# Reading a nanobody interface on a DUF2185 protein

The target is a DUF2185 domain-containing protein from Gammaproteobacteria, and the sequence used here may be just one domain of it. The binding site spans largely hydrophobic strands, bordered by acidic loops and a helical stretch.

Target sequence: MHTHLYKKEDWPFDFSDDTLAVTTKYVMNGERPIVEVLHWDDGGWQFMCNSTNDSDDGMVICMGCIFEKFPWISRFKELKSGYLSFYEIESGEWVIQEIE

Starting nanobody: EVQLVESGGGVVQPGGSLRLSCVASRITSRLLLMAWYRQTPGNQRDWLATIIGEDITRYADSVKGRFTVSRDNAKNTVYLQMNSLRPEDTALYYCRDGFNLYWGQGTLVTVSS

Predicted starting complex, target first:
Amino acid sequence: MHTHLYKKEDWPFDFSDDTLAVTTKYVMNGERPIVEVLHWDDGGWQFMCNSTNDSDDGMVICMGCIFEKFPWISRFKELKSGYLSFYEIESGEWVIQEIE
Amino acid sequence: EVQLVESGGGVVQPGGSLRLSCVASRITSRLLLMAWYRQTPGNQRDWLATIIGEDITRYADSVKGRFTVSRDNAKNTVYLQMNSLRPEDTALYYCRDGFNLYWGQGTLVTVSS
Repeated sequence: MHTHLYKKEDWPFDFSDDTLAVTTKYVMNGERPIVEVLHWDDGGWQFMCNSTNDSDDGMVICMGCIFEKFPWISRFKELKSGYLSFYEIESGEWVIQEIE
Repeated sequence: EVQLVESGGGVVQPGGSLRLSCVASRITSRLLLMAWYRQTPGNQRDWLATIIGEDITRYADSVKGRFTVSRDNAKNTVYLQMNSLRPEDTALYYCRDGFNLYWGQGTLVTVSS
């Protein structure tokens, strides 16, 4: 059973924190920042550095593990399924668009 | 660049079964996040099933209990087993690589008496 350091009332999403997400080893080891967040139609989440296209660099973890390391992802609680948000360097803004 | 090729579509009677395959070419790494969708003319693609990692699966309510997604790592292939097929399952079926955001070209399934 996996436990987290954050308090349960601090969990910002309306789904269980054991909901699975896909990310990269570079995000989780702190080498590269999250620059794209996807909320899939199947309810899954994805947090990408977009510095690799090799899925051997990919990881499956729980949303709670991502939130524990990157609590600022709470900003995406309103990101609806079927949508992604990416960080636009030139504007310094997170832009929302439909996946596809 | 990943290329996804679906196969196994065809014409089947209601109540029948088909097994679709999605083969990933030019890939040396594992198929981490793969999904099946279908599309009828004039409509958006509908999500059907997802396989994550080795054996974690999710299904849309419309197909749960009838469709099963699975994988064969040795062949870099993902399957969609479709049982108890109905006329409303008639569609173009696509696989998708969710890690790299690629679509296959689709394979046609027609369910008719």

All structures and binding effects here are computed rather than measured, so they may be mistaken. Residues are numbered sequentially along each chain, without an antibody numbering scheme. Changes are always in the nanobody, whose binding loops are CDR1, CDR2 and CDR3. Each design is made from, and compared with, the best one so far, called the template.

## The acidic rim

What does Arg30→Lys/Arg58→Leu/Phe99→Leu, a change in each CDR, do to the starting nanobody? Predicted affinity falls sharply. In the template, Arg30 and Arg58 form salt bridges with target Asp56 and Asp42 respectively, while Phe99 rests against target Val22, Thr24 and Met48. The variant cannot be placed reliably on the target, and the loss cannot be assigned to any one change.

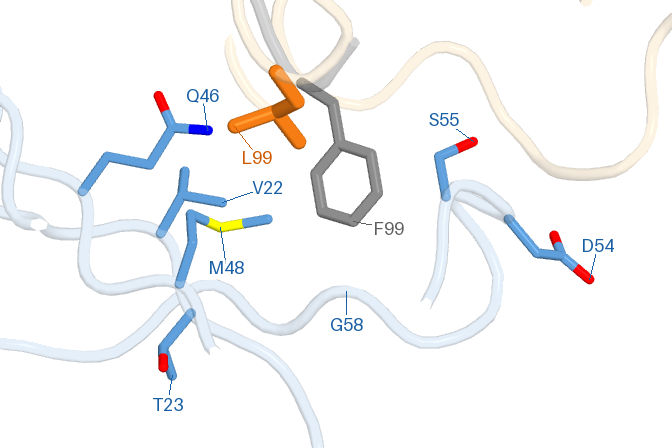
Phe99→Leu is overlaid on the template's pose, with the old side chain gray, the new one orange, and target residues including Val22, Met48 and Ser55 blue. Only one of the repeated predictions is pictured each time, with dashes for its possible hydrogen bonds; the text counts only contacts that most of the models share.

How does Arg30→Tyr fare on its own in CDR1? It is predicted to impair binding severely. Besides its salt bridge, arginine makes backbone hydrogen bonds to Ser55 and Asp56 in the target's helix, whereas tyrosine only grazes them. A flexible, positive side chain probably suits this acidic edge better than a rigid, neutral ring.

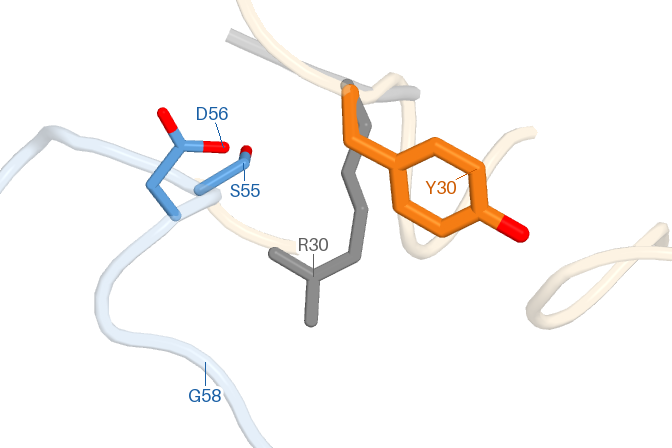
Arg30→Tyr is shown beside target Ser55, Asp56 and Gly58.

## The strand face

Further along CDR1, what comes of Leu33→Tyr? Predicted affinity rises, and this design becomes the template. Leucine hardly reaches target Val22, Trp40 and Gln46, but tyrosine lies against them and hydrogen-bonds to target Asp42. Its ring seems to fill a gap over the strands while carrying a polar tip to the acidic loop.

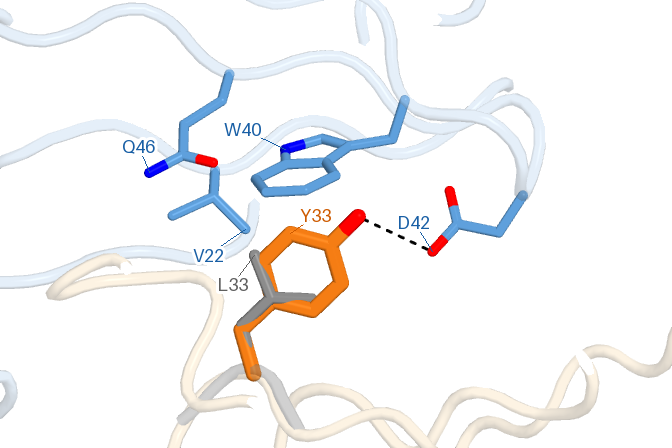
Leu33→Tyr appears among target Val22, Trp40, Asp42 and Gln46.

What if the same position takes Tyr33→Val? Predicted affinity decreases steeply, so tyrosine stays. Valine keeps the contact with target Val22 but gives up Trp40, Gln46 and the bond to Asp42. Together with leucine, it suggests that hydrophobicity without reach is insufficient here.

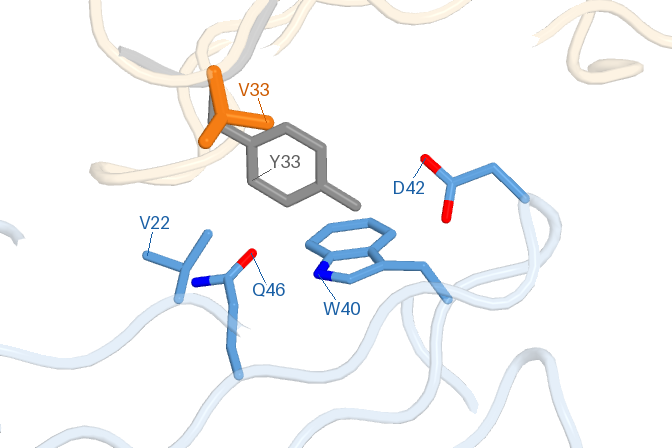
Tyr33→Val is drawn with target Val22, Trp40, Asp42 and Gln46.

How does CDR3 respond to Phe99→Thr? The change is predicted to be highly damaging. Phenylalanine covers a patch running from target Val22, Thr24 and Met48 to Asp54, Ser55 and Gly58. No dependable pose emerges with threonine, which is plausibly too small and polar to cover that surface.

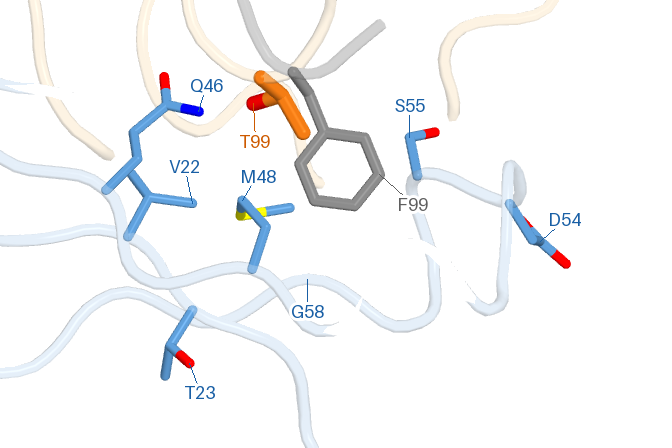
Phe99→Thr is shown near target Val22, Gln46, Met48 and Gly58.

What follows from Tyr33→Asn/Gly98→Leu/Leu101→Asp, spanning CDR1 and CDR3? Predicted affinity falls a long way, and the binding geometry is uncertain. The design removes the tyrosine ring, enlarges a glycine whose backbone bonds to target Gln46, and puts a charge where leucine meets target Trp40. Losing the ring and adding an acid against an acidic target could both hurt, but neither is isolated.

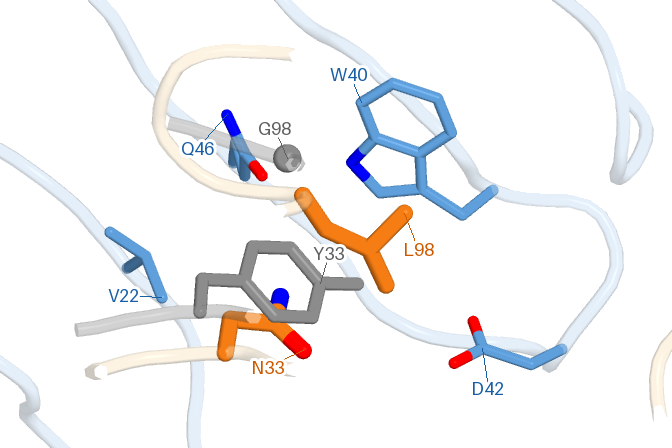
Tyr33→Asn/Gly98→Leu appears with target Val22, Trp40, Asp42 and Gln46.

## The CDR2 side

Does Arg58→Lys in CDR2 make a difference? It is predicted to be tolerated, with no clear gain, so the template stands. In this template arginine only brushes target Leu20 and Asp42. Lysine bonds to the backbone of Asp42, while binder Ser29 loses a hydrogen bond to target Ser55. Either positive residue appears adequate at this position.

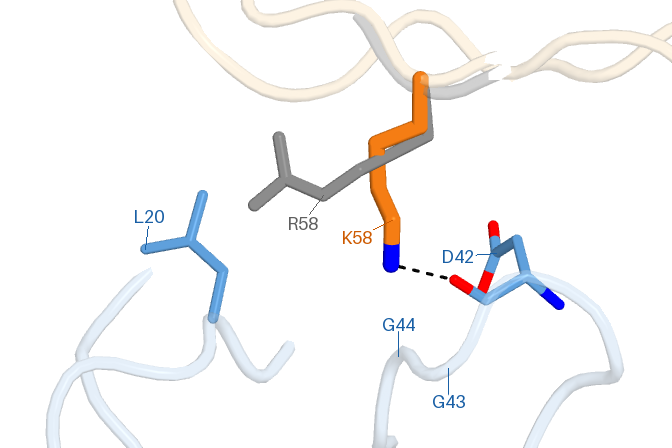
Arg58→Lys is shown beside target Leu20, Asp42, Gly43 and Gly44.

Where does Tyr33→Val/Thr50→Ile/Arg58→His lead? It is predicted to impair binding greatly, and yields no trustworthy pose. Both Tyr33 and CDR2's Thr50 hydrogen-bond to target Asp42, which their nonpolar replacements cannot do through their side chains. Valine at 33 is already very costly alone, so the result says little about the other two changes.

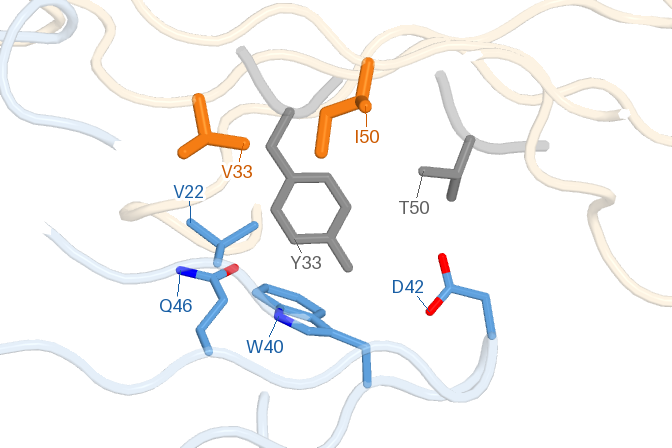
Tyr33→Val/Thr50→Ile is drawn among target Val22, Trp40, Asp42 and Gln46.

What about Ile52→Met, also in CDR2? Predicted affinity is essentially unchanged, and isoleucine is retained. Packing shifts from target Val60 to Leu20. Elsewhere, binder Tyr37 and Arg96 engage target Asp41 and Asp42 respectively, while binder Ser29 loses its hold on target Asp54, Ser55 and Asp56. These gains and losses may cancel.

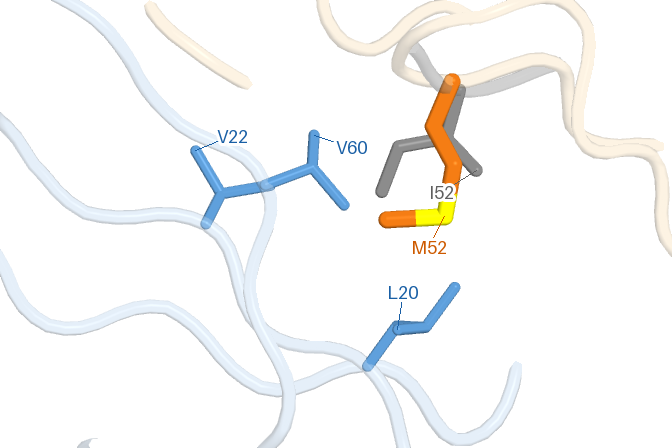
Ile52→Met appears alongside target Leu20, Val22 and Val60.

## Around target Trp40 and Val60

What happens with Gly98→Leu alone in CDR3? Predicted affinity increases, making this the new template. The backbone bond to target Gln46 persists, leucine adds packing against target Trp40, and binder Phe99 gains its own backbone bond to Gln46. Covering the tryptophan's nonpolar surface is a likely benefit. The earlier loss with this leucine therefore seems to stem from its companions or from the combination.

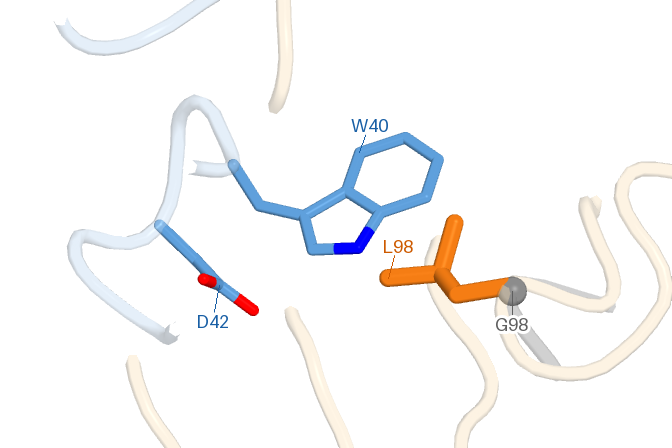
Gly98→Leu is shown with target Trp40 and Asp42.

How does Thr28→Ile/Ile52→Thr/Leu101→Asn, touching all three CDRs, compare? It is predicted to be advantageous, and all three changes enter the template. Ile28 just reaches target Ser55, where threonine has no lasting contact. Thr52 meets target Leu20 as well as Val60, and Asn101 stays against target Trp40. Binder Ser29 gains hydrogen bonds to the target's helix, although some contacts lapse, including that between binder Tyr33 and target Gln46. No single change can take the credit.

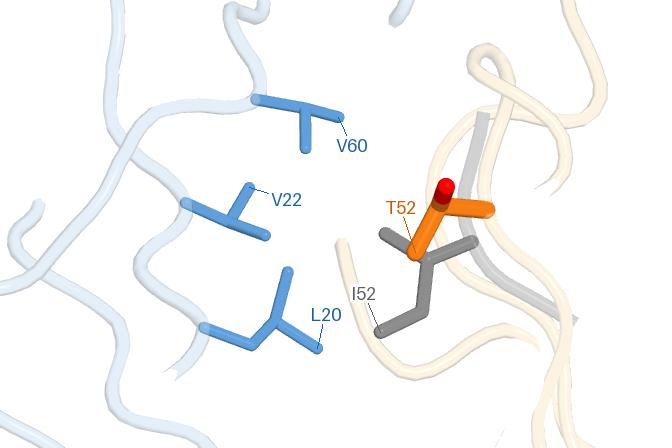
Ile52→Thr is drawn against target Leu20, Val22 and Val60.

What does an aromatic ring bring in Leu98→Tyr? Predicted affinity holds about level, so leucine remains. Both side chains lie against target Trp40. Tyrosine also recovers a backbone bond to target Gln46 that the current template lacks at this position, and binder Leu32 picks up target Val22. The contacts do not explain why these additions bring no clear gain.

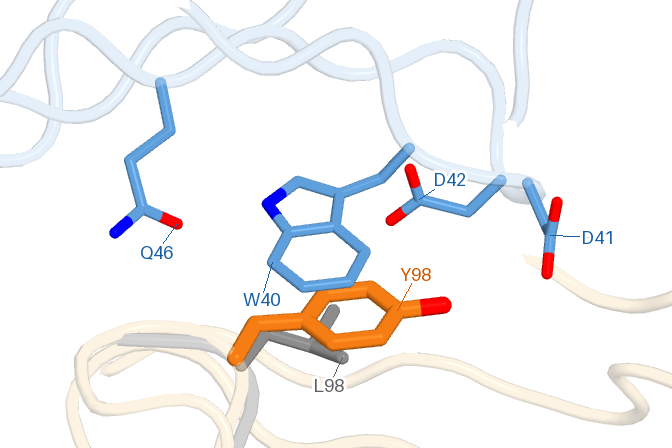
Leu98→Tyr appears near target Trp40, Asp41, Asp42 and Gln46.

## The target's helix and its neighbors

What is the effect of Ser29→Tyr/Tyr33→Ser/Phe99→Leu, across CDR1 and CDR3? Predicted affinity decreases drastically, with no credible arrangement of the complex. In the template, Ser29 hydrogen-bonds to target Asp54, Ser55 and Asp56, and a bulky ring may not fit there. The design also removes the rings at 33 and 99 from the strand face, so several causes are possible.

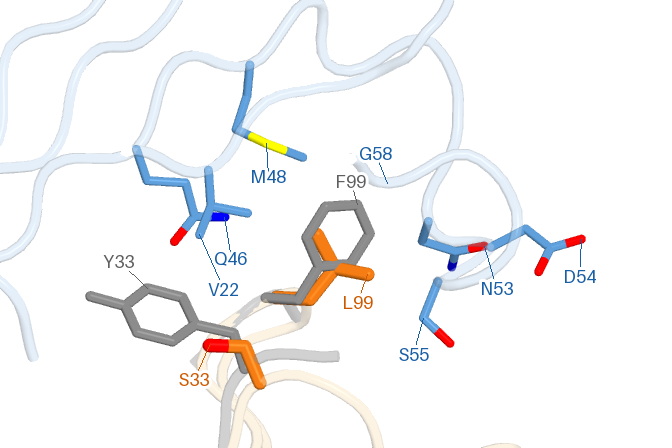
Tyr33→Ser/Phe99→Leu is overlaid on the template's pose near target Val22, Gln46, Met48 and Ser55.

How does Ser29→Val/Thr52→Ser/Leu98→Pro turn out? This change to each CDR is predicted to be very damaging overall, and the pose is unresolved. Valine lacks the hydroxyl that Ser29 offers the helix, serine presents less surface to target Leu20 and Val60, and proline constrains the backbone beside target Trp40. Any of these might contribute.

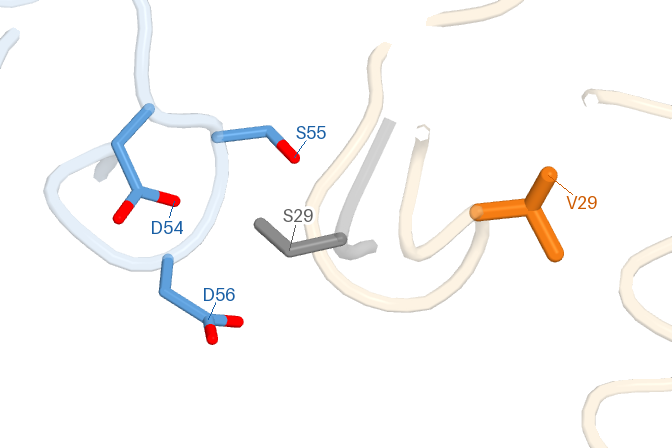
Ser29→Val is laid onto the template's pose beside target Asp54, Ser55 and Asp56.

What does Leu32→Gly do in CDR1? Predicted affinity falls heavily. Leucine sits against target Gly58 and Val60, whereas glycine merely skims target Ser55. Binder Ser29 also loses its bonds to the helix, and gains elsewhere, including a salt bridge from binder Arg30 to target Asp56, do not compensate. Leucine probably both buries nonpolar surface and steadies its loop.

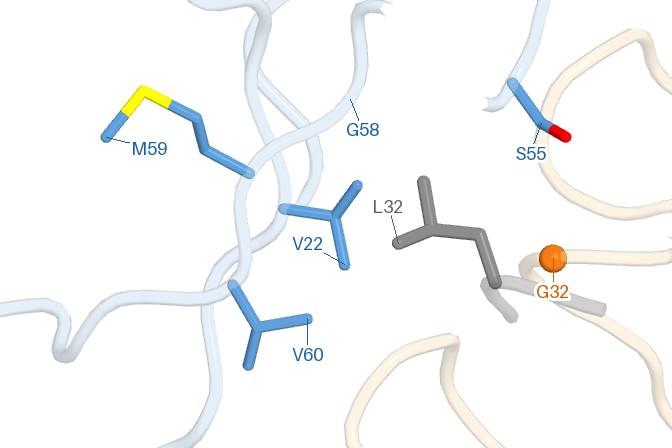
Leu32→Gly is shown with target Val22, Ser55, Gly58 and Val60.

And what of Leu32→Ser/Arg58→Lys/Leu98→Ile, again spread over the CDRs? The design is predicted to impair binding strongly and cannot be positioned with confidence. Lysine at 58 has little effect alone in an earlier template. Suspicion thus falls on the small, polar serine facing target Val60, or on isoleucine's different branching beside target Trp40, though neither is tested separately.

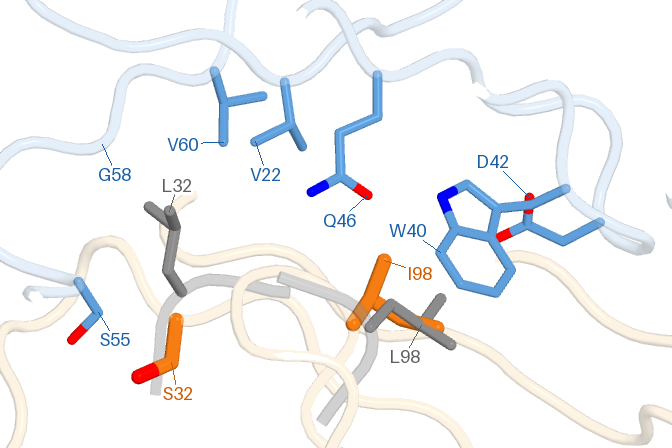
Leu32→Ser/Leu98→Ile appears among target Val22, Trp40, Gly58 and Val60.

How does the interface take Asn100→Asp in CDR3? Predicted affinity decreases. Both residues touch target Asn53, but only asparagine hydrogen-bonds to its backbone, and binder Ser29 also loses bonds to target Asp54 and Ser55. Aspartate has a similar shape but lacks the amide donor, and its charge is probably unwelcome near the target's acids.

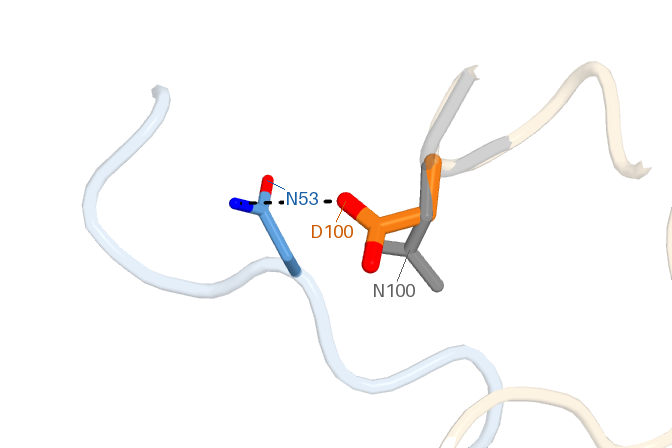
Asn100→Asp is drawn next to target Asn53.

What results from Ser29→Gly/Arg30→Lys/Tyr33→Arg, all within CDR1? Predicted affinity falls, and the template is kept. Gly29 gives up serine's hydrogen bonds, although Lys30 bonds to target Ser55, Asp56 and Gly58. Arg33 still meets target Val22 and Trp40 and forms a salt bridge with Asp42, while binder Thr52 leaves target Leu20 and Val60. The new charge pairing apparently cannot offset the combined losses.

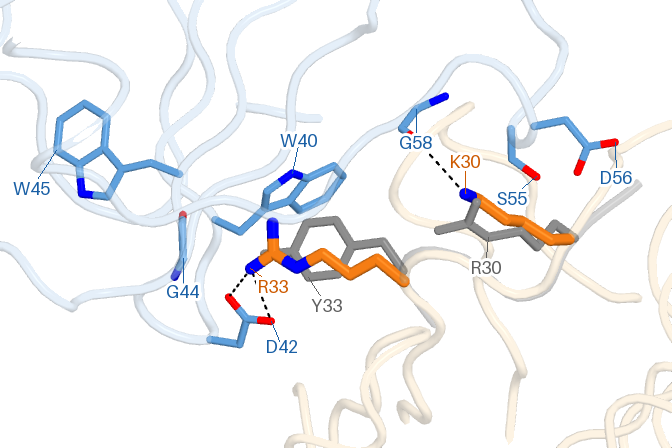
Arg30→Lys/Tyr33→Arg is shown with target Trp40, Asp42, Ser55 and Asp56.

## The interface as a whole

The best design carries Thr28→Ile/Leu33→Tyr/Ile52→Thr/Gly98→Leu/Leu101→Asn. Its predicted affinity is far above that of the starting nanobody, and its interface is modelled with confidence.

Final sequence: EVQLVESGGGVVQPGGSLRLSCVASRIISRLLYMAWYRQTPGNQRDWLATITGEDITRYADSVKGRFTVSRDNAKNTVYLQMNSLRPEDTALYYCRDLFNNYWGQGTLVTVSS

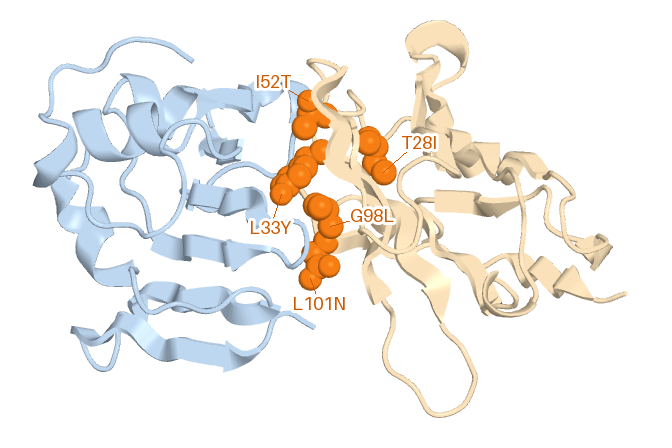
The final complex shows the target in pale blue and the nanobody in pale orange, with side chains that differ from the start as orange spheres.

The predictions favor a binder that covers the target's strands with large side chains: aromatic Phe99 over target Val22 and Met48, hydrophobic Leu32 on target Gly58 and Val60, and Tyr33 reaching across target Trp40 to bond with Asp42. At binder position 98, leucine or tyrosine against that tryptophan is preferred to glycine.

Around this core, they favor hydrogen-bonding residues. Binder Asn100 meets the backbone of target Asn53, and binder Arg30 suits the helix much better than tyrosine does. Binder Ser29 and Thr50 bond to the acidic rim, though neither is changed alone. Binder positions 52 and 58 allow more freedom, accepting isoleucine, methionine or, in combination, threonine at the former, and arginine or lysine at the latter.

They argue against shrinking binder residues 32, 33 or 99, placing tyrosine at 30, or adding a negative charge at 100. Even on this acidic target, an extra salt bridge is not predicted to make up for lost packing and hydrogen bonds.